Client: This site on a Bacillales methyltransferase mixes aromatic and aliphatic side chains with charged loops and exposed backbone. How does a minibinder cover the oily groups while satisfying the polar ones?

The target is: MIEFGCGDGNQLKYMNYPNYLGMDISSTSIDICSKMFEKDEAKSFLLYNPKYFINNGYFTSDLVVCLDVLYHITNEDDFWKTLDDIFSCKASFIILYTRITKPEEFVHGIPTIQDRDILNCLSKYEDYKITEIIEQKYIKNCQEQVLLS

The starting binder is: MKMEKTTENGSFTLTELKDGTFLVVLTNENGNSLVMVTELTKEILEKIRKIQKSKDGESFFRQIMRVLLGTPSGRMVPESDVEKLL

In silico complex, binder last:
């Protein structure tokens, strides 16, 4: 499992996934998580920078999760690079928890939030299919629809 | 300075560059590589030396990854840049 935006790791205390990589742009969050789970050999943490992250195929997982991150990425280049990096992991399933809004309902004037037509953005990744959209939403990739890049 | 280890589970190289940073190359058993340039303190280098002496090859790569991925100065580079950096 790879998570984009692991935060301070409080939610990970009860998680028992056999192999976990948590990423976050906050060096403080990564330091907290690394200390908190120092003795947990199943958990590793990476300081994530979209400008410096390059996946030559080393970072792969069956599951990628990104919760409440995407609408906080206001820089357009960083947003697209983060999406590209999420999909570069070639996961069987991707779970995105994000705001899904129509252009007429976009939030304006909040400096930490940038709404986007996220379903349209996700159409760039043609090897994946949106399998379910619910109020607390995620995307699944069916194995039969995954193509190697 | 240079450190190396190769096992059935992959390979590791660590090379000190002219500017005092370190080039790290990890290759997994599928032939995929992680390539990064990072600053390493004496404390971190000591941890890597202890891990390198470990007889458990599977534990080796996990331990190295945990030490290296936590470094705040690390940047990943394209695999094609390895020869230019050396």
């Amino acid at each position: 499992m790879i998570e984009f935006g692991c935060g301070d790791g409080n939610q990970l205390k009860y998680m028992n996934y056999p192999n976990y990589l948590g990423m976050d742009i906050s060096s403080t969050s990564i330091d907290i998580c690394s200390k908190m789970f120092e003795k947990d050999e199943a958990k590793s943490f990476l300081l994530y920078n979209p400008k410096y992250f390059i996946n030559n195929g080393y970072f792969t997982s069956d599951l990628v999760v990104c919760l409440d991150v995407l609408y906080h990425i206001t820089n357009e280049d960083d947003f697209w690079k983060t999406l590209d990096d999420i999909f570069s992991c070639k996961a069987s399933f991707i779970i995105l928890y994000t705001r899904i809004t129509k252009p007429e309902e976009f939030v304006h004037g909040i400096p930490t939030i940038q709404d986007r037509d996220i379903l349209n953005c996700l159409s760039k990744y043609e090897d994946y299919k949106i399998t379910e959209i619910i109020e607390q939403k995620y995307i699944k990739n069916c194995q039969e629809q995954v193509l190697l890049s | 300075m240079k450190m190396e280890k190769t096992t059935e589970n992959g390979s590791f190289t660590l090379t000190e560059l002219k500017d005092g940073t370190f080039l790290v190359v990890l290759t997994n058993e599928n032939g995929n590589s992680l390539v990064m340039v990072t600053e390493l303190t004496k404390e971190i280098l000591e941890k890597i030396r202890k891990i390198q002496k470990s007889k458990d090859g599977e534990s080796f790569f996990r331990q190295i990854m945990r030490v290296l991925l936590g470094t705040p100065s690390g940047r990943m580079v394209p695999e094609s840049d390895v020869e230019k950096l050396l």

Consultant: We can compare each candidate with the template, meaning the best design so far, which changes only when a candidate improves on it. All structures and binding outcomes here are computed predictions, not measurements.

Client: Binder Arg66, in helix 2, hydrogen-bonds to the backbone of target Phe37 and Glu38. Is Arg66→Lys predicted to bind more strongly?

Consultant: No, its predicted binding is comparable. Lysine bonds to the backbone of target Phe37, Asp40 and Lys43, so either cationic donor seems to serve, although binder Arg62 and Met76 lose some contact.

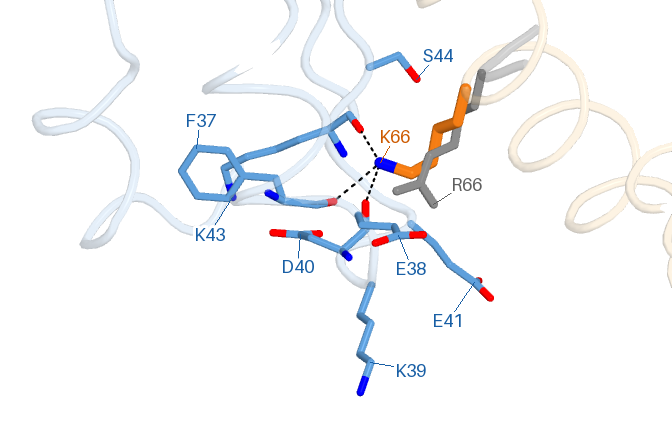
Arg66→Lys, with the old side chain gray, the new one orange, and target residues including Phe37, Glu38, Asp40 and Lys43 blue. In every panel, a dashed line is a polar contact in that particular model; some don't hold up in repeat predictions, and the text doesn't count them.

Client: In that helix, Met65 rests against target Tyr58, and Leu69 against target Leu46. Any binding penalty from Met65→Glu + Leu69→Ser?

Consultant: None is predicted, and no bonus either. Glutamate hydrogen-bonds to target Tyr58, and serine to the backbone of target Phe45. These polar contacts may offset lost hydrophobic packing.

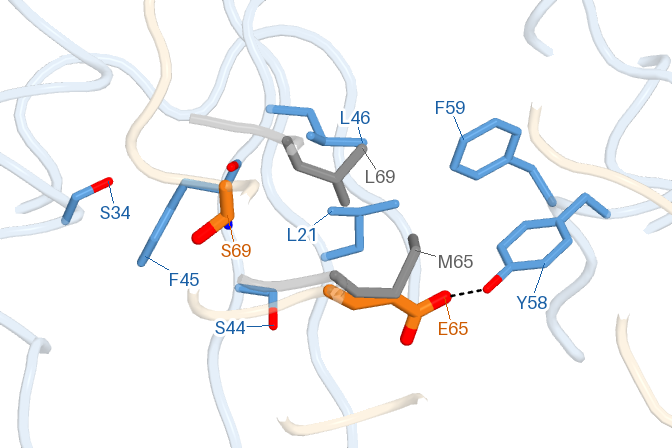
Met65→Glu + Leu69→Ser, with target Ser44, Phe45, Leu46 and Tyr58.

Client: Gly70, in a binder loop, grazes target Phe45. Does Gly70→Lys compromise binding relative to the template?

Consultant: No, it is predicted to match it. Lysine reaches target Ser34, a contact that apparently adds little.

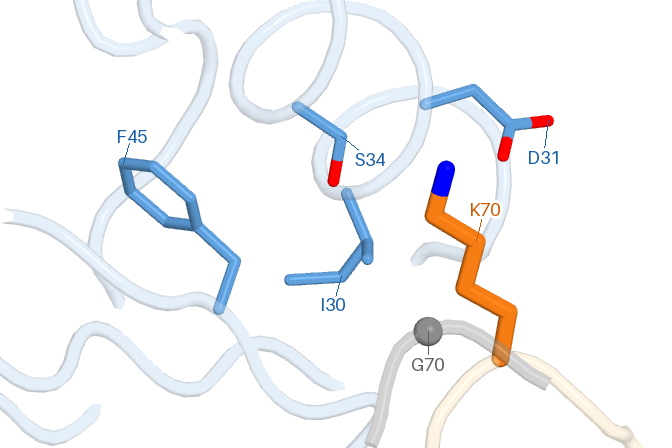
Gly70→Lys, with target Ile30, Ser34 and Phe45.

Client: Binder Arg62, in helix 2, lies against target Glu41. Would Arg62→Lys bind less well?

Consultant: No, about as well in the model. Lysine hydrogen-bonds to that glutamate's backbone, perhaps trading one modest contact for another.

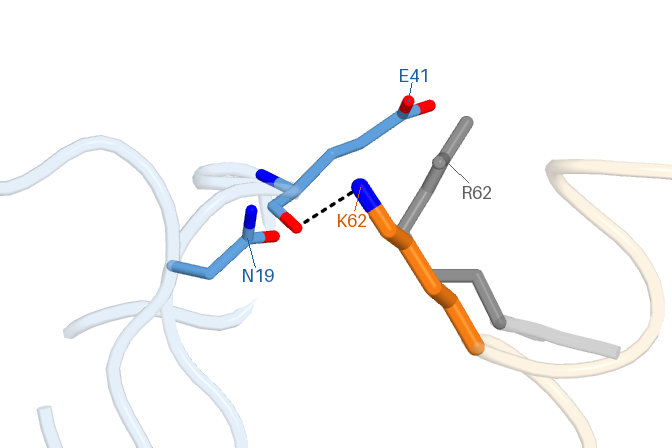
Arg62→Lys, with target Asn19 and Glu41.

Client: Binder Ser33, in strand 4, only brushes target Asn56 and Tyr58. Say what Ser33→Gln does to the interaction.

Consultant: Nothing notable; the modelled interaction holds. Glutamine stays just as peripheral, and added contacts from binder Arg66 and Glu79 bring no evident benefit.

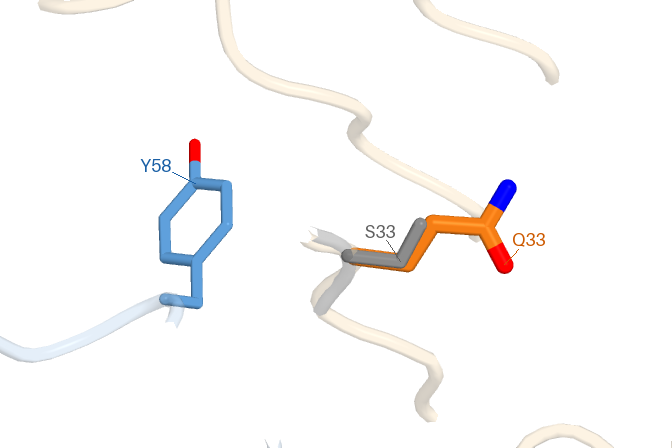
Ser33→Gln, with target Tyr58.

Client: Binder Val77, in strand 5, makes glancing contact with target Ile54 and Asn56. Is Val77→Tyr likely to gain or lose affinity?

Consultant: A large gain is predicted, and this becomes the template. Tyr77 hydrogen-bonds through its backbone to target Asn56, as binder Ser33 and Glu79 now do, while binder Arg66 bonds to the backbone of target Lys43. Since the ring forms none of these bonds, it may help by settling the strand into a better position.

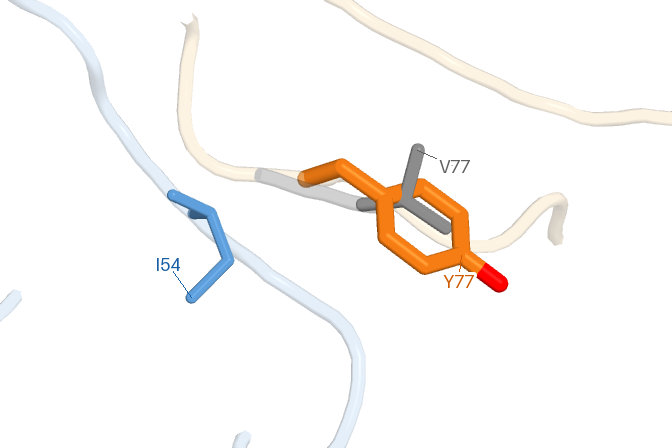
Val77→Tyr, with target Ile54.

Client: Binder Leu26, in strand 3, meets target Tyr58, while the binder's loop residue Thr71 has no lasting partner. Is Leu26→Ile + Thr71→Leu predicted to bind more strongly?

Consultant: Yes, stronger binding is predicted, and both replacements enter the template. Isoleucine stays on target Tyr58, and the new leucine skims target Leu47. Binder Leu69 gains target Phe59, while binder Met76 leaves target Leu46. Hydrophobic repacking may explain the gain, but this pair alone cannot assign the credit.

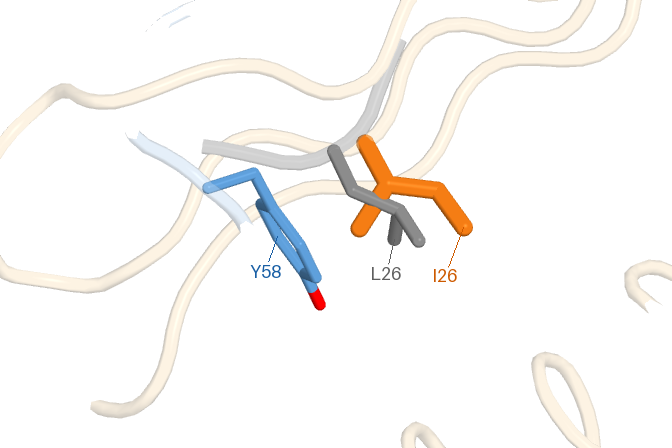
Leu26→Ile, with target Tyr58.

Client: Binder Ser33 now bonds through its backbone to target Asn56. Any penalty from Ser33→Arg?

Consultant: None is computed, nor any bonus. That bond disappears and arginine hardly engages the target, but binder Glu79 settles against target Asn56, possibly compensating.

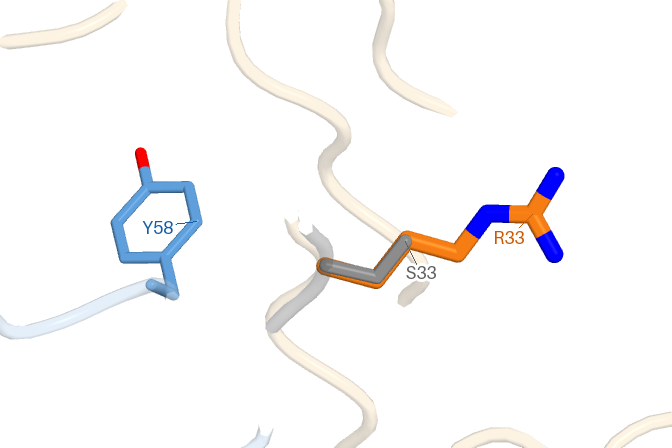
Ser33→Arg, with target Tyr58.

Client: Binder Leu34, in strand 4, sits against target Tyr58 and Phe59. Does Leu34→Arg compromise binding?

Consultant: Yes, predicted binding suffers severely, so leucine stays. The model cannot place this candidate reliably, leaving its contacts unknown. Probably arginine removes a good hydrophobic fit and forces a charge against the aromatic patch, where shedding water is costly.

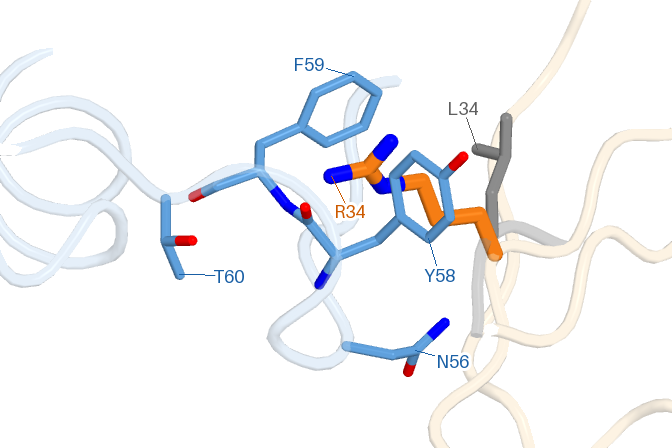
Leu34→Arg laid onto the template's pose, with target Asn56, Tyr58, Phe59 and Thr60.

Client: In this template, binder Arg62 hydrogen-bonds to target Asn19 and the backbone of target Glu41, which it also lies against. Would Arg62→Asn bind less well?

Consultant: No, it is expected to bind about as well. Asparagine keeps only the backbone bond. Taken with the lysine result, this suggests that neither length nor charge is essential here.

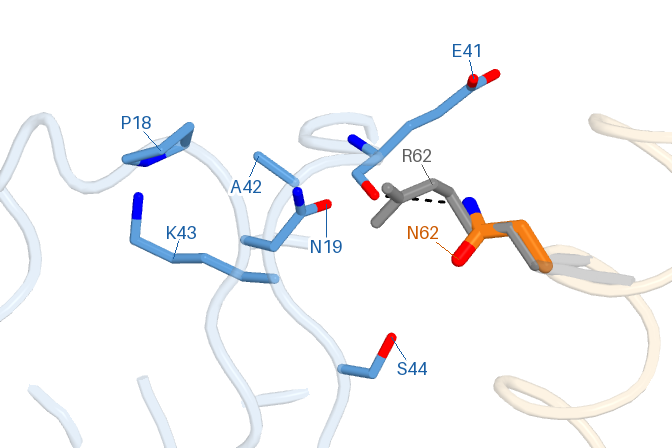
Arg62→Asn, with target Asn19, Glu41 and their neighbours.

Client: Binder Gly70 now lightly touches target Ile30, Phe45 and Leu47. What does Gly70→Pro do to the interaction?

Consultant: It tightens the predicted interaction and joins the template. Proline also grazes target Ser34 and Leu46, but such faint contacts hardly explain the gain. Its ring may hold the loop in a useful shape, as glycine and lysine would not.

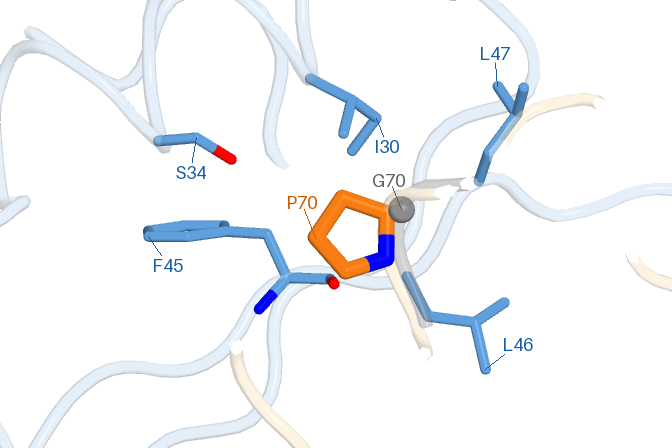
Gly70→Pro, with target Ile30, Ser34, Phe45, Leu46 and Leu47.

Client: Binder Ile26 contacts target Tyr58, and the binder's loop residue Pro72 skims target Leu47. Assess whether Ile26→Leu + Pro72→Asp gains or loses affinity.

Consultant: Likely neither; predicted affinity holds. Leucine keeps the tyrosine contact and aspartate rests against target Leu47. Both replacements may be tolerated, or their effects may cancel.

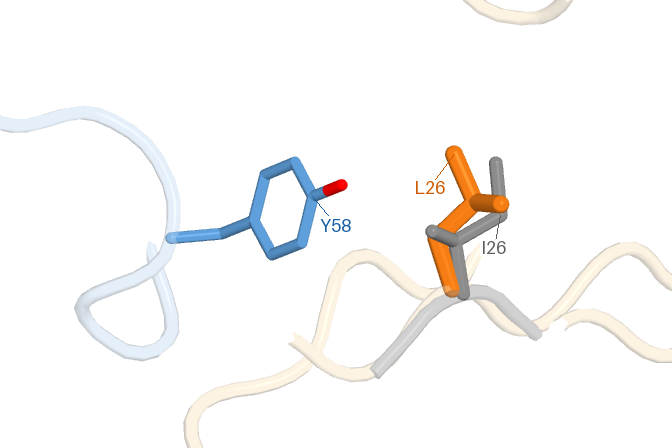
Ile26→Leu, with target Tyr58.

Client: Binder Asn32, in strand 4, lies over target Gly57. Is Asn32→Lys predicted to bind more strongly?

Consultant: No, it appears comparable in the model. Lysine covers the same glycine, suggesting that this contact needs no side-chain amide.

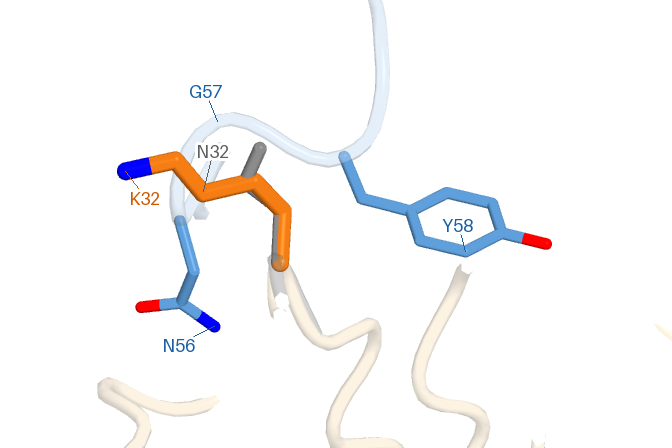
Asn32→Lys, with target Asn56, Gly57 and Tyr58.

Client: Back to binder Ile26, against target Tyr58. Any penalty from Ile26→Leu alone?

Consultant: Neither penalty nor bonus is predicted. Either isomer meets the ring. This points to Thr71→Leu as the likelier source of the earlier paired gain, and suggests that Pro72→Asp is roughly neutral.

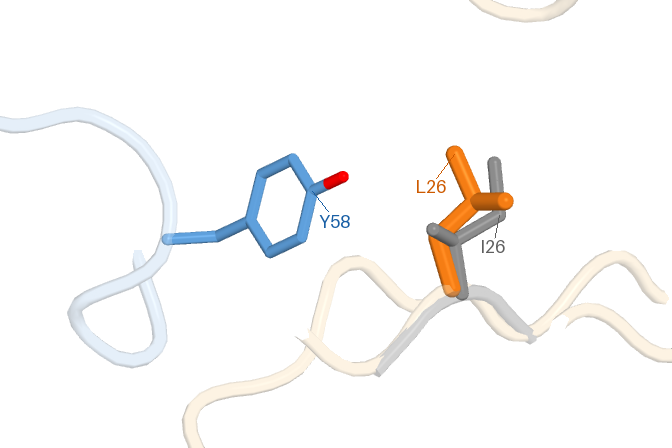
Ile26→Leu, beside target Tyr58.

Client: Binder Arg75, in strand 5, lies along target Tyr52 and hydrogen-bonds to it. Does Arg75→Lys compromise binding?

Consultant: No, its computed binding matches the template's. Lysine keeps the packing without the hydrogen bond, so that bond probably contributes little.

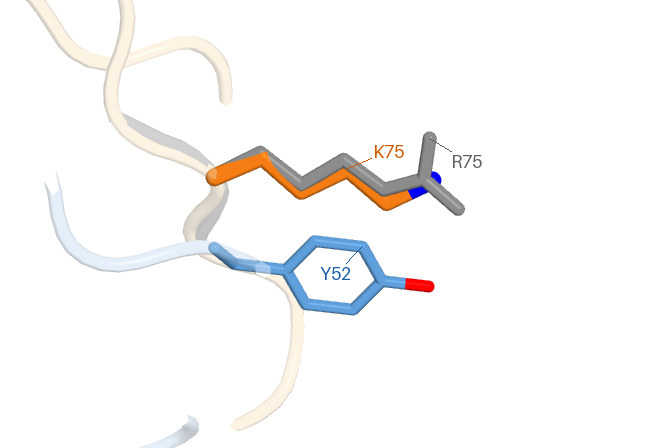
Arg75→Lys, with target Tyr52.

Client: Binder Asn28, in strand 3, touches target Tyr58. Would Asn28→Thr bind less well?

Consultant: No, about as well, by prediction. Threonine keeps that contact, which may be all this position needs. Binder Asn32 gains a bond to the backbone of target Gly57, and binder Ser33 switches its bond to the backbone of target Asn56.

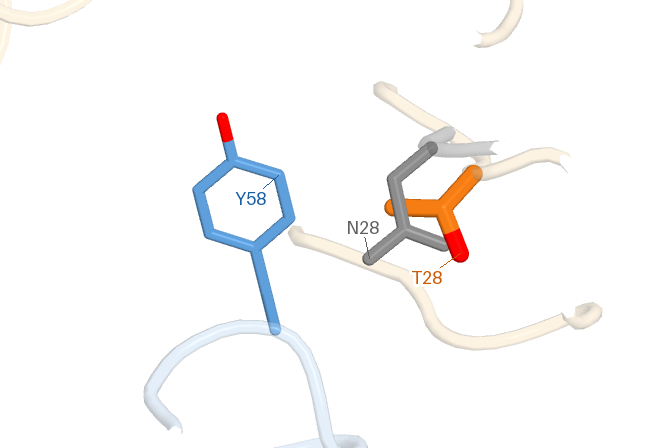
Asn28→Thr, with target Tyr58.

Client: Which design comes out best overall?

Consultant: The template carrying Leu26→Ile + Gly70→Pro + Thr71→Leu + Val77→Tyr. It is predicted to bind far better than the start, with a confidently modelled interface.

Its sequence is: MKMEKTTENGSFTLTELKDGTFLVVITNENGNSLVMVTELTKEILEKIRKIQKSKDGESFFRQIMRVLLPLPSGRMYPESDVEKLL

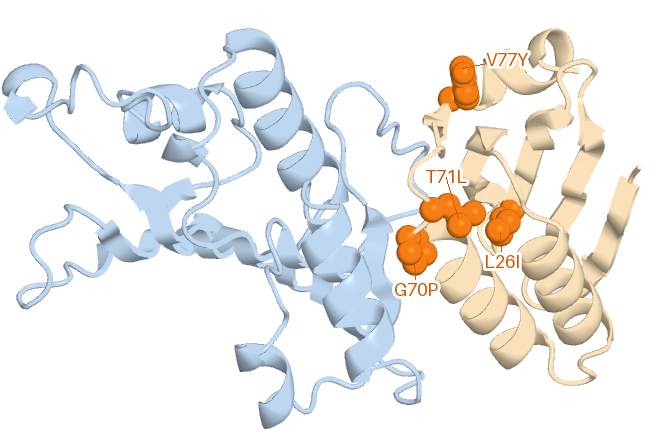
The whole final complex, with the target pale blue, the binder pale orange, and side chains that differ from the start as orange spheres.

Client: So what does this target want from a binder?

Consultant: The predictions favor hydrophobic cover for target Tyr58 and Phe59, supplied by binder Leu34 with help from Met65, Leu69 and either leucine or isoleucine at 26. Binder Met76 and Pro78 extend that cover to target Ile54, though no candidate tests them. Around this patch, the binder's backbone bonds to target Asn56, and arginine or lysine at binder position 66 bonds to the target's backbone.

They also favor tyrosine at binder position 77, proline at 70 and probably leucine at 71, perhaps more for shaping the binder than for direct packing. Binder positions 28, 32, 33, 62 and 75 accept the polar alternatives tried, as do 65 and 69 together, but extra hydrogen bonds alone do not ensure better predicted binding. The replacement to avoid is arginine, and by inference other charged side chains, at binder position 34, facing the target's aromatic rings.